Designing a minibinder against a DUF1492 domain-containing protein

How does a binder cover a surface where oily side chains lie among polar and charged ones? Burying hydrocarbon is generally favourable, but taking water away from a charge is costly unless a partner replaces it. A helical site on a DUF1492 domain-containing protein from Spirochaetota poses this problem for a 91-residue minibinder.

Target sequence: MKTKEYLSQAWYLDKRIKTKERQLDWLRSHAVYVSPKLTEVPKAPSIRRSPVEEAVVRITELENEINTSIAQLILLKTEIADAIRSVNSMECETLLEMRYLTFLGWDQIASQLNYSQDYIYHLHRKALGLVRVPSI

Starting binder: DKEEKKEEKKKLLEFIQAMIQKMQEEFKELIDGEDEEDLEKKVEKIKERMMKFFAEFAKENPELRKVVGLVMIFFSRNLPRMLKRLFRSIQ

Modelled complex:
């Protein structure tokens, strides 16, 4: 696995979690819609679960998925932080932490560190070369 | 050992999951049991209760204090995001 791909894993996992959070928000907002006034009189016999039961099951499953993914993200950030520490350069470690653990954009990093974009790209390339990616 | 590390990581994930679920129940209870009109006071109460929750959890699990701190930091940095989940909970 390339160093940049390894360091980027936390950002992608966080994006997947946010997507699941938006799905959860949608389900909760539409649970009232799938839970109409409960007369619960199907027009024909059905082996299907009620829309209310389906919504509750899906919401519960998604909540558990999100909690699992958050736990994974926290541990993944710890592993990435350890890999960044192997660089042994305060300047390089700070850049990598800002980019890959705090998820700042390059413009934000350049502004906060008061560096030119050209220097930031140079520093980034240098920092990537120093990271020791854990073997798989 | 590959199998030992995999099992250790699984147990740590389960510990974090349990902590998160317990914290979410604390948030839900505070929101349901308090005046809904004053959201800023609710947020401050939730932050205070969250800090106490993590402090007690770390005290009870001293060998995992670092992990508890990481979870605390995650929730603190993402509090509006986490509160959004709780406000729209369905029971």
């Amino acid at each position: 696995m390339k160093t940049k791909e390894y360091l980027s894993q936390a950002w992608y996992l966080d994006k997947r979690i946010k997507t699941k959070e938006r799905q959860l928000d949608w389900l909760r907002s539409h649970a009232v819609y799938v839970s109409p006034k409960l007369t619960e009189v199907p027009k024909a016999p059905s082996i299907r679960r009620s829309p209310v039961e389906e919504a509750v099951v899906r919401i519960t499953e998604l909540e558990n998925e999100i909690n699992t993914s958050i736990a994974q993200l926290i541990l993944l950030k710890t592993e990435i932080a350890d890999a960044i520490r192997s660089v042994n350069s305060m300047e390089c470690e700070t850049l990598l932490e800002m980019r890959y653990l705090t998820f700042l954009g390059w413009d934000q990093i350049a502004s906060q560190l008061n560096y030119s974009q050209d220097y930031i790209y140079h520093l980034h390339r240098k920092a990537l070369g120093l990271v020791r990616v854990p073997s798989i | 050992d590959k199998e030992e590390k995999k099992e250790e990581k699984k147990k740590l994930l389960e510990f974090i999951q349990a902590m998160i679920q317990k914290m979410q129940e604390e948030f839900k209870e505070l929101i349901d049991g308090e005046d809904e009109e004053d959201l800023e006071k609710k947020v401050e109460k939730i932050k205070e209760r969250m800090m106490k929750f993590f402090a007690e959890f770390a005290k009870e699990n001293p060998e995992l204090r670092k992990v508890v701190g990481l979870v605390m930091i995650f929730f603190s940095r993402n509090l509006p995001r986490m509160l959004k989940r709780l406000f729209r909970s369905i029971q």

The binder meets the site with helices 1 and 3. Each mutant is made from, and compared with, the current lead, meaning the best design so far. All structures and effects on binding described here come from computer prediction rather than laboratory measurement.

1. Q: Is R81Y tolerated without loss of affinity? A: No, predicted affinity falls sharply. On binder helix 3, R81 forms salt bridges with target D14 and E21, despite lying against the positive target K18. Tyrosine has no charge to offer those acids and finds no lasting partner, and the binder shifts. The starting design remains the current lead.

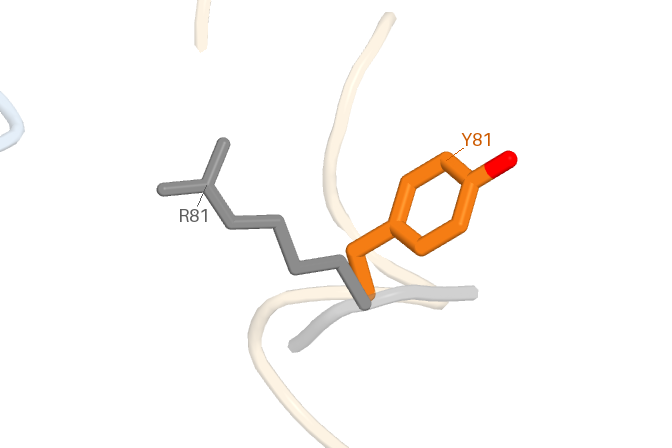
R81Y, with the old side chain (gray) overlaid on the new pose (side chain orange); target residues, blue in close-ups, are too distant to appear here. Each close-up shows one of several predicted models, with close polar atoms joined by dashes; the description keeps to bonds found in a majority of the models.

2. Q: Could you say whether Q17I is a favourable change? A: Yes, it is predicted to be favourable. On binder helix 1, Q17 touches target T68 and hydrogen-bonds to it. Isoleucine keeps the contact without the bond, which suggests that nonpolar packing, perhaps on the threonine's methyl group, is worth more here. This mutant becomes the current lead.

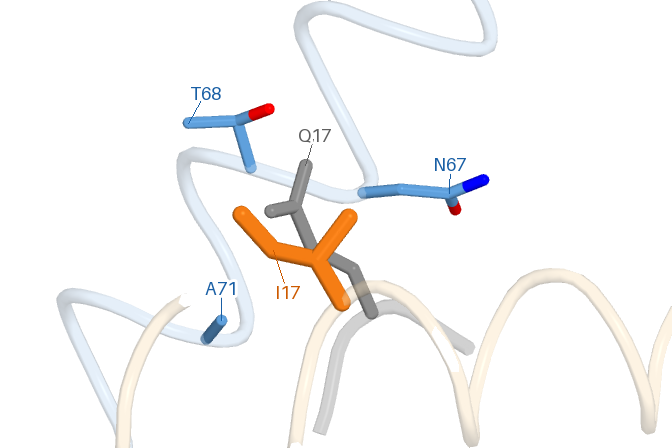
Q17I beside target N67, T68 and A71.

3. Q: Is the R81W mutant worth synthesizing if my goal is tighter binding? A: No, it is expected to bind worse. Tryptophan rests against target L73 but gives up the salt bridges to target D14 and E21, and the binder moves. The new nonpolar contact apparently cannot repay that loss.

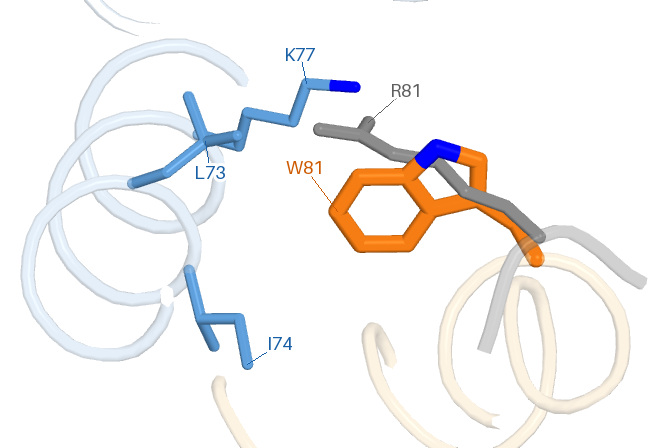
R81W near target L73, I74 and K77, with the old binder overlaid on the new pose.

4. Q: Is the L13M mutant predicted to be the better binder? A: No, it is predicted to be comparable. On binder helix 1, L13 lies against target A71, Q72 and L75. Methionine, also nonpolar but more flexible, keeps these neighbours and reaches target T68 without evident benefit. The current lead keeps leucine.

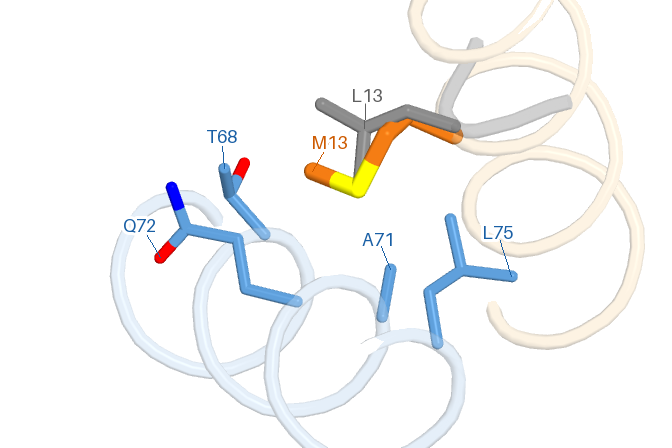
L13M among target T68, A71, Q72 and L75.

5. Q: What do I16T and R81F together do to the strength of the complex? A: They weaken it greatly in the model. On binder helix 1, T16 retains isoleucine's contacts with target A71 and L75 and adds target I74. Binder F81 loses arginine's salt bridges, and the pose changes. The earlier mutants cast suspicion on R81F, but a hydroxyl in an oily patch may also cost something.

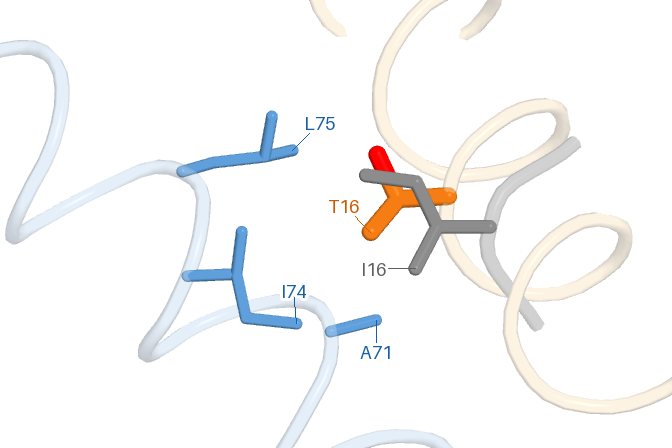
I16T beside target A71, I74 and L75.

6. Q: Does the R88K mutant gain or lose affinity? A: Neither; computed affinity is about the same. On binder helix 3, R88 leans on target R28 and hydrogen-bonds to target S29. Lysine holds neither contact, so they seem to contribute little. The current lead is unchanged.

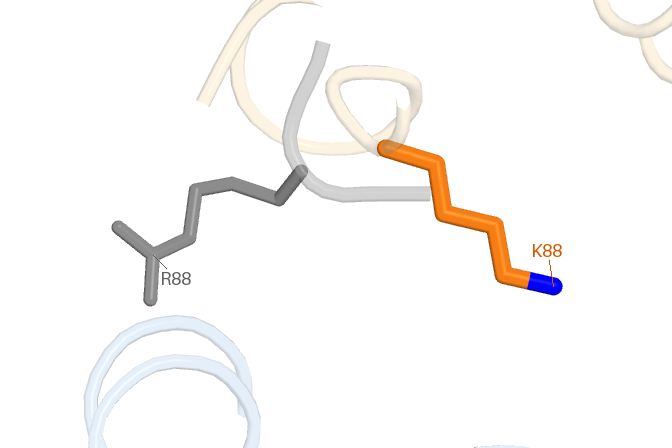
R88K, with the old binder overlaid on the new pose and no target residue in range.

7. Q: Is R81K tolerated without loss of affinity? A: No, the model predicts a loss. Lysine keeps the positive charge, yet holds neither target D14 nor E21, and the binder settles differently. Charge alone appears insufficient: arginine's longer reach and broad, hydrogen-bonding guanidinium group probably matter too.

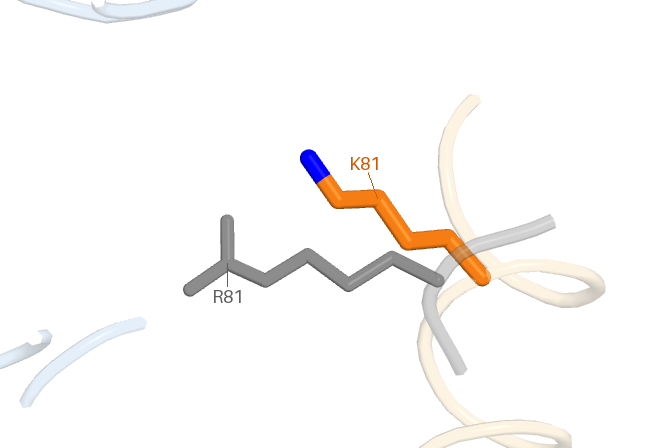
R81K, with the old binder overlaid on the new pose and no target residue nearby.

8. Q: Is combining L13F with R81E favourable for binding? A: No, the prediction is strongly unfavourable. The binder cannot be placed reliably, so there are no new contacts to interpret. Glutamate could be repelled by target D14 and E21, and phenylalanine could fit poorly by target A71, Q72 and L75, but this mutant cannot separate the two effects.

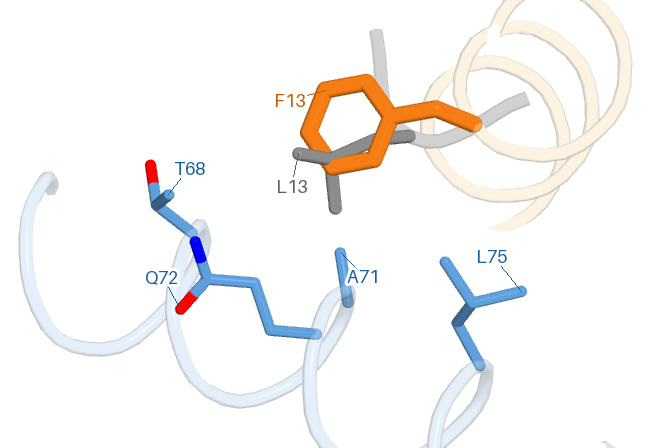
L13F with target T68, A71, Q72 and L75.

9. Q: Is a mutant with K9H and L70Q worth making for tighter binding? A: No, it is expected to bind far worse. On binder helix 1, K9 forms a salt bridge with target E79, whereas histidine only grazes target L75 and E79. On binder helix 3, L70 just brushes target I74 and T78, while glutamine rests on target T78 and hydrogen-bonds to target D82. The pose moves, and binder R81 loses its bridge to target D14. Either mutation could be responsible.

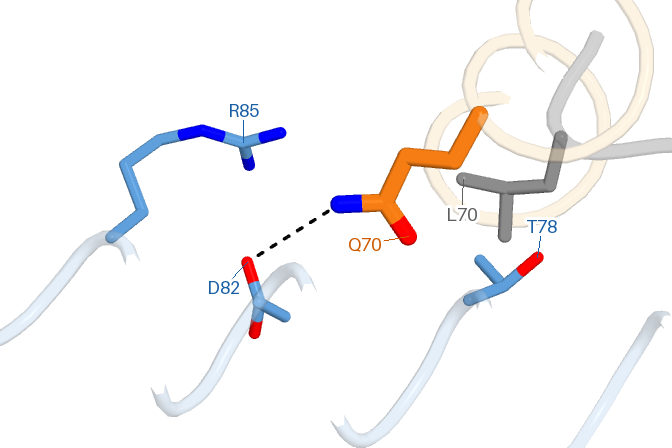
L70Q near target T78, D82 and R85, with the old binder overlaid on the new pose.

10. Q: Do L12M and R81W give the better binder? A: No, the pair is predicted to be worse. On binder helix 1, methionine touches target L75 just as leucine does. Binder W81 trades the salt bridges for contact with target I74 and L73 in an altered pose. This resembles R81W alone, with no sign of rescue by L12M.

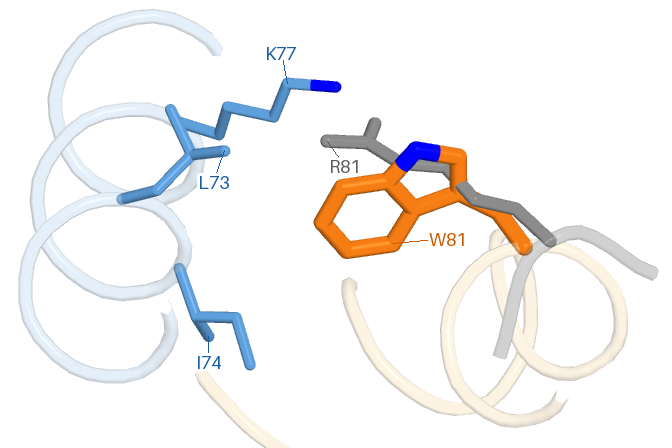
R81W near target L73, I74 and K77, with the old binder overlaid on the new pose.

11. Q: What does R81I do to the strength of the complex? A: It weakens the modelled complex. Short, branched and uncharged, isoleucine cannot pair with target D14 or E21 and finds nothing else to hold. The binder shifts, and its F74 and M82 leave target I70, suggesting that arginine helps position helix 3.

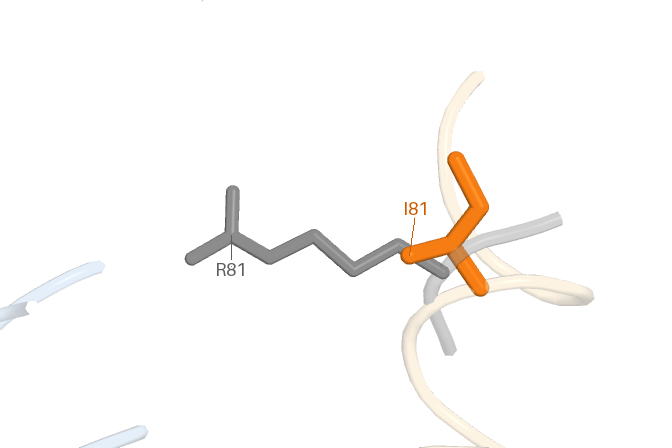
R81I, with the old binder overlaid on the new pose and no target residue in range.

12. Q: With I17Y and V71L, does the binder gain or lose affinity? A: It loses predicted affinity. Binder Y17 keeps target T68 and adds target N67, while L71 on binder helix 3 touches target I74 as valine does. Elsewhere, binder R81 loses its bridge to target D14, and binder M82 leaves target I70. Extra bulk may disturb the fit, though neither mutation is tested alone.

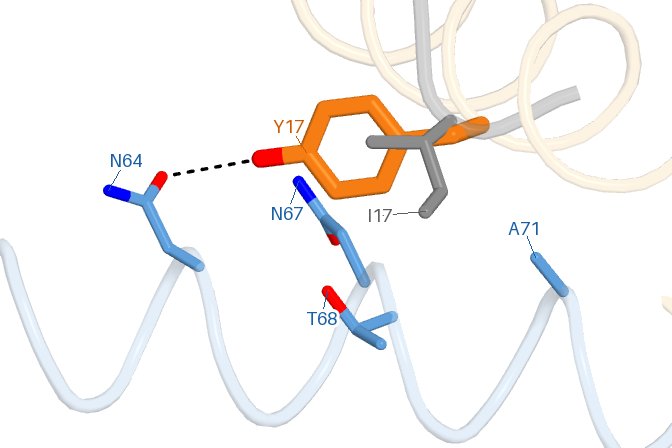
I17Y among target N64, N67, T68 and A71.

13. Q: Is L13F tolerated on its own? A: No, predicted affinity drops steeply. Phenylalanine meets target A71, Q72 and L75 just as leucine does, so the local contacts do not explain the drop. Farther off, binder I17 leaves target T68, and binder R85 loses its hydrogen bond to target N67. Since methionine is tolerated, the wide, rigid ring may be the difficulty.

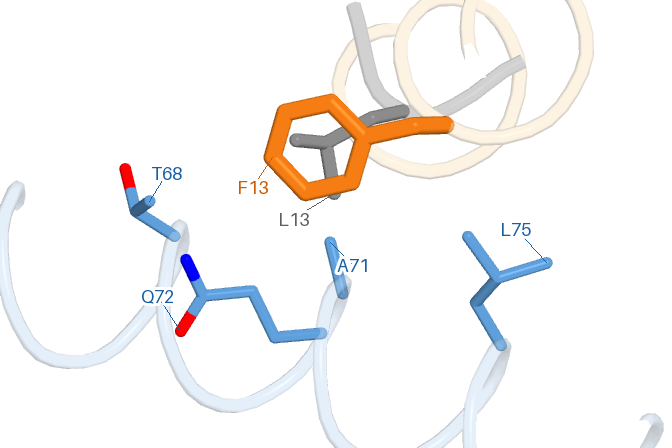
L13F among target T68, A71, Q72 and L75.

14. Q: Could you say whether F74E with N78A is a favourable change? A: Yes, the model favours it. On binder helix 3, F74 covers target I70, L73 and I74, whereas glutamate lies against target K77 and T78. Binder N78 has no stable partner, but alanine sits on target I74. The acid may suit the nearby lysine, although no salt bridge is seen, and alanine may suit the oily surface. Neither can be credited separately, and both pass into the current lead alongside Q17I.

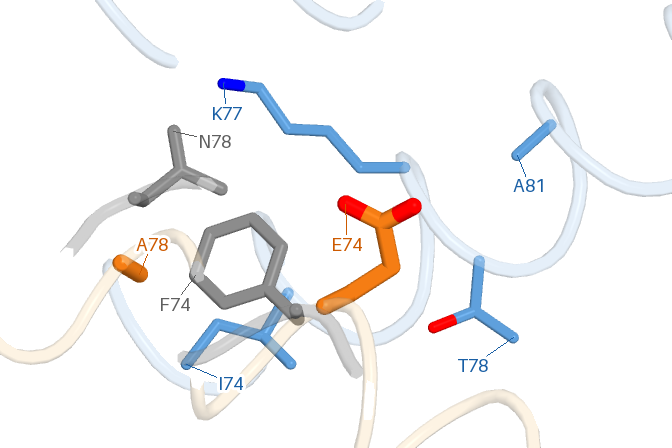
F74E and N78A near target I74, K77, T78 and A81, with the old binder overlaid on the new pose.

15. Q: Is the E34Y mutant worth synthesizing for tighter binding? A: No, it is expected to bind worse. Binder position 34 lies in a loop, where neither side chain stays in touch with the target. Binder E74 loses contact with target K77 amid other rearrangements, but the contacts offer no clear cause.

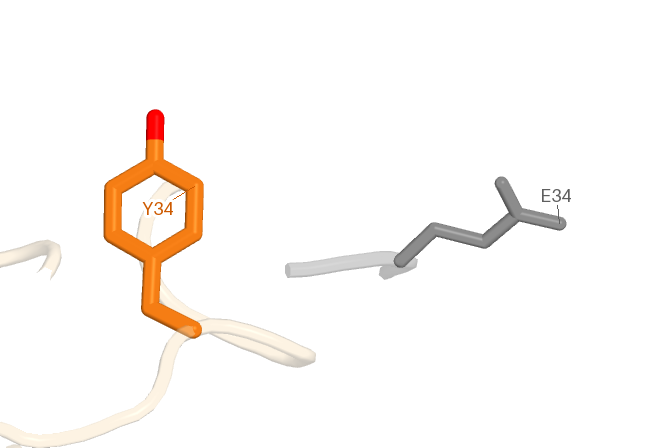
E34Y, with the old binder overlaid on the new pose and no target residue nearby.

16. Q: Is the mutant with I20A and R85S the better binder? A: No, it is predicted to be far worse. In the current lead, I20 on helix 1 fits against target N67, I70 and A71, and R85 on helix 3 forms a salt bridge with target E21. Shortening both plausibly removes packing and charge pairing at once, but the mutant has no dependable pose, and each mutation's share is unknown.

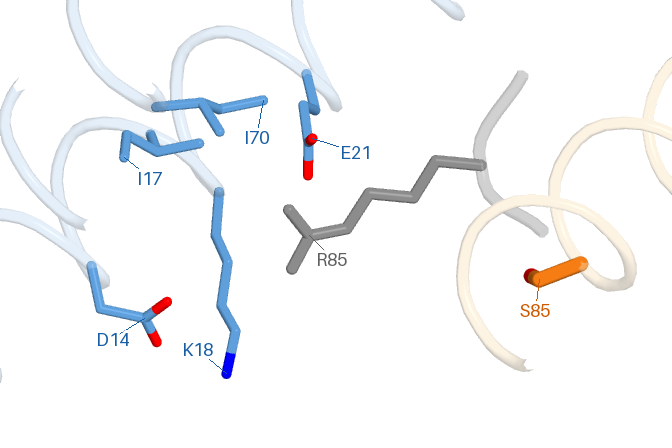
R85S overlaid on the earlier pose, near target D14, I17, K18, E21 and I70.

17. Q: What do K28D and R81K do to the strength of the complex? A: They are predicted to weaken it greatly. Position 28 on binder helix 1 has no lasting target contact before or after. Binder R81 bridges to target D14 in the current lead, whereas lysine pairs with target E21 in a shifted pose. R81K alone hurts an earlier lead and probably contributes, but an indirect effect of K28D remains possible.

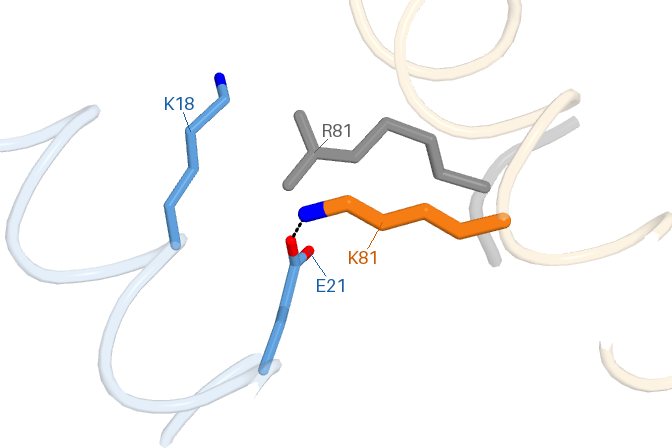
R81K near target K18 and E21, with the old binder overlaid on the new pose.

The best design overall is mutant 14, which carries Q17I, F74E and N78A. It is predicted to bind far better than the starting design, with a confidently modelled interface.

Final binder: DKEEKKEEKKKLLEFIIAMIQKMQEEFKELIDGEDEEDLEKKVEKIKERMMKFFAEFAKENPELRKVVGLVMIEFSRALPRMLKRLFRSIQ

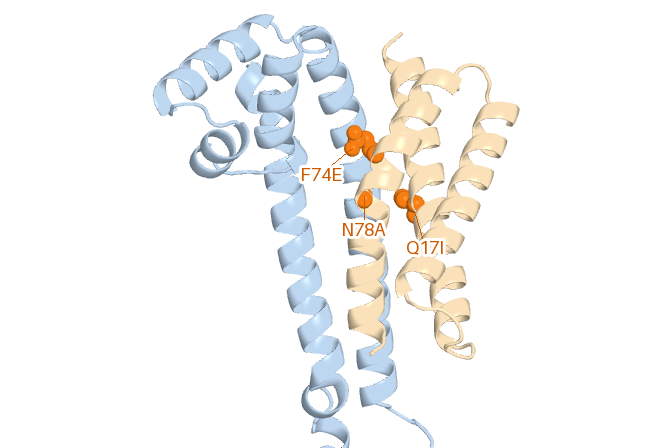
The final complex, with the target pale blue, the binder pale orange and the side chains that differ from the start as orange spheres.

What does this target want from a binder? The predictions favour an aliphatic face on binder helix 1, with L12, L13, I16, I17 and I20 covering the target helix from N67 to L75. Polar contacts flank it: binder K9 pairs with target E79, and binder Q24 hydrogen-bonds to target N67. On binder helix 3, the nonpolar F75, A78 and M82 cover target I74 and I70, and binder E74 and A78 are favoured as a pair. Binder R81 and R85 meet the target acids D14 and E21, and every mutant replacing R81 fares worse, even with lysine.

The predictions allow methionine at binder position 13 and lysine at 88, without gain. They argue against phenylalanine at 13 and tyrosine at 34. From paired mutations only, they also discourage shortening 20 and 85, enlarging 17 and 71, and combining K9H with L70Q.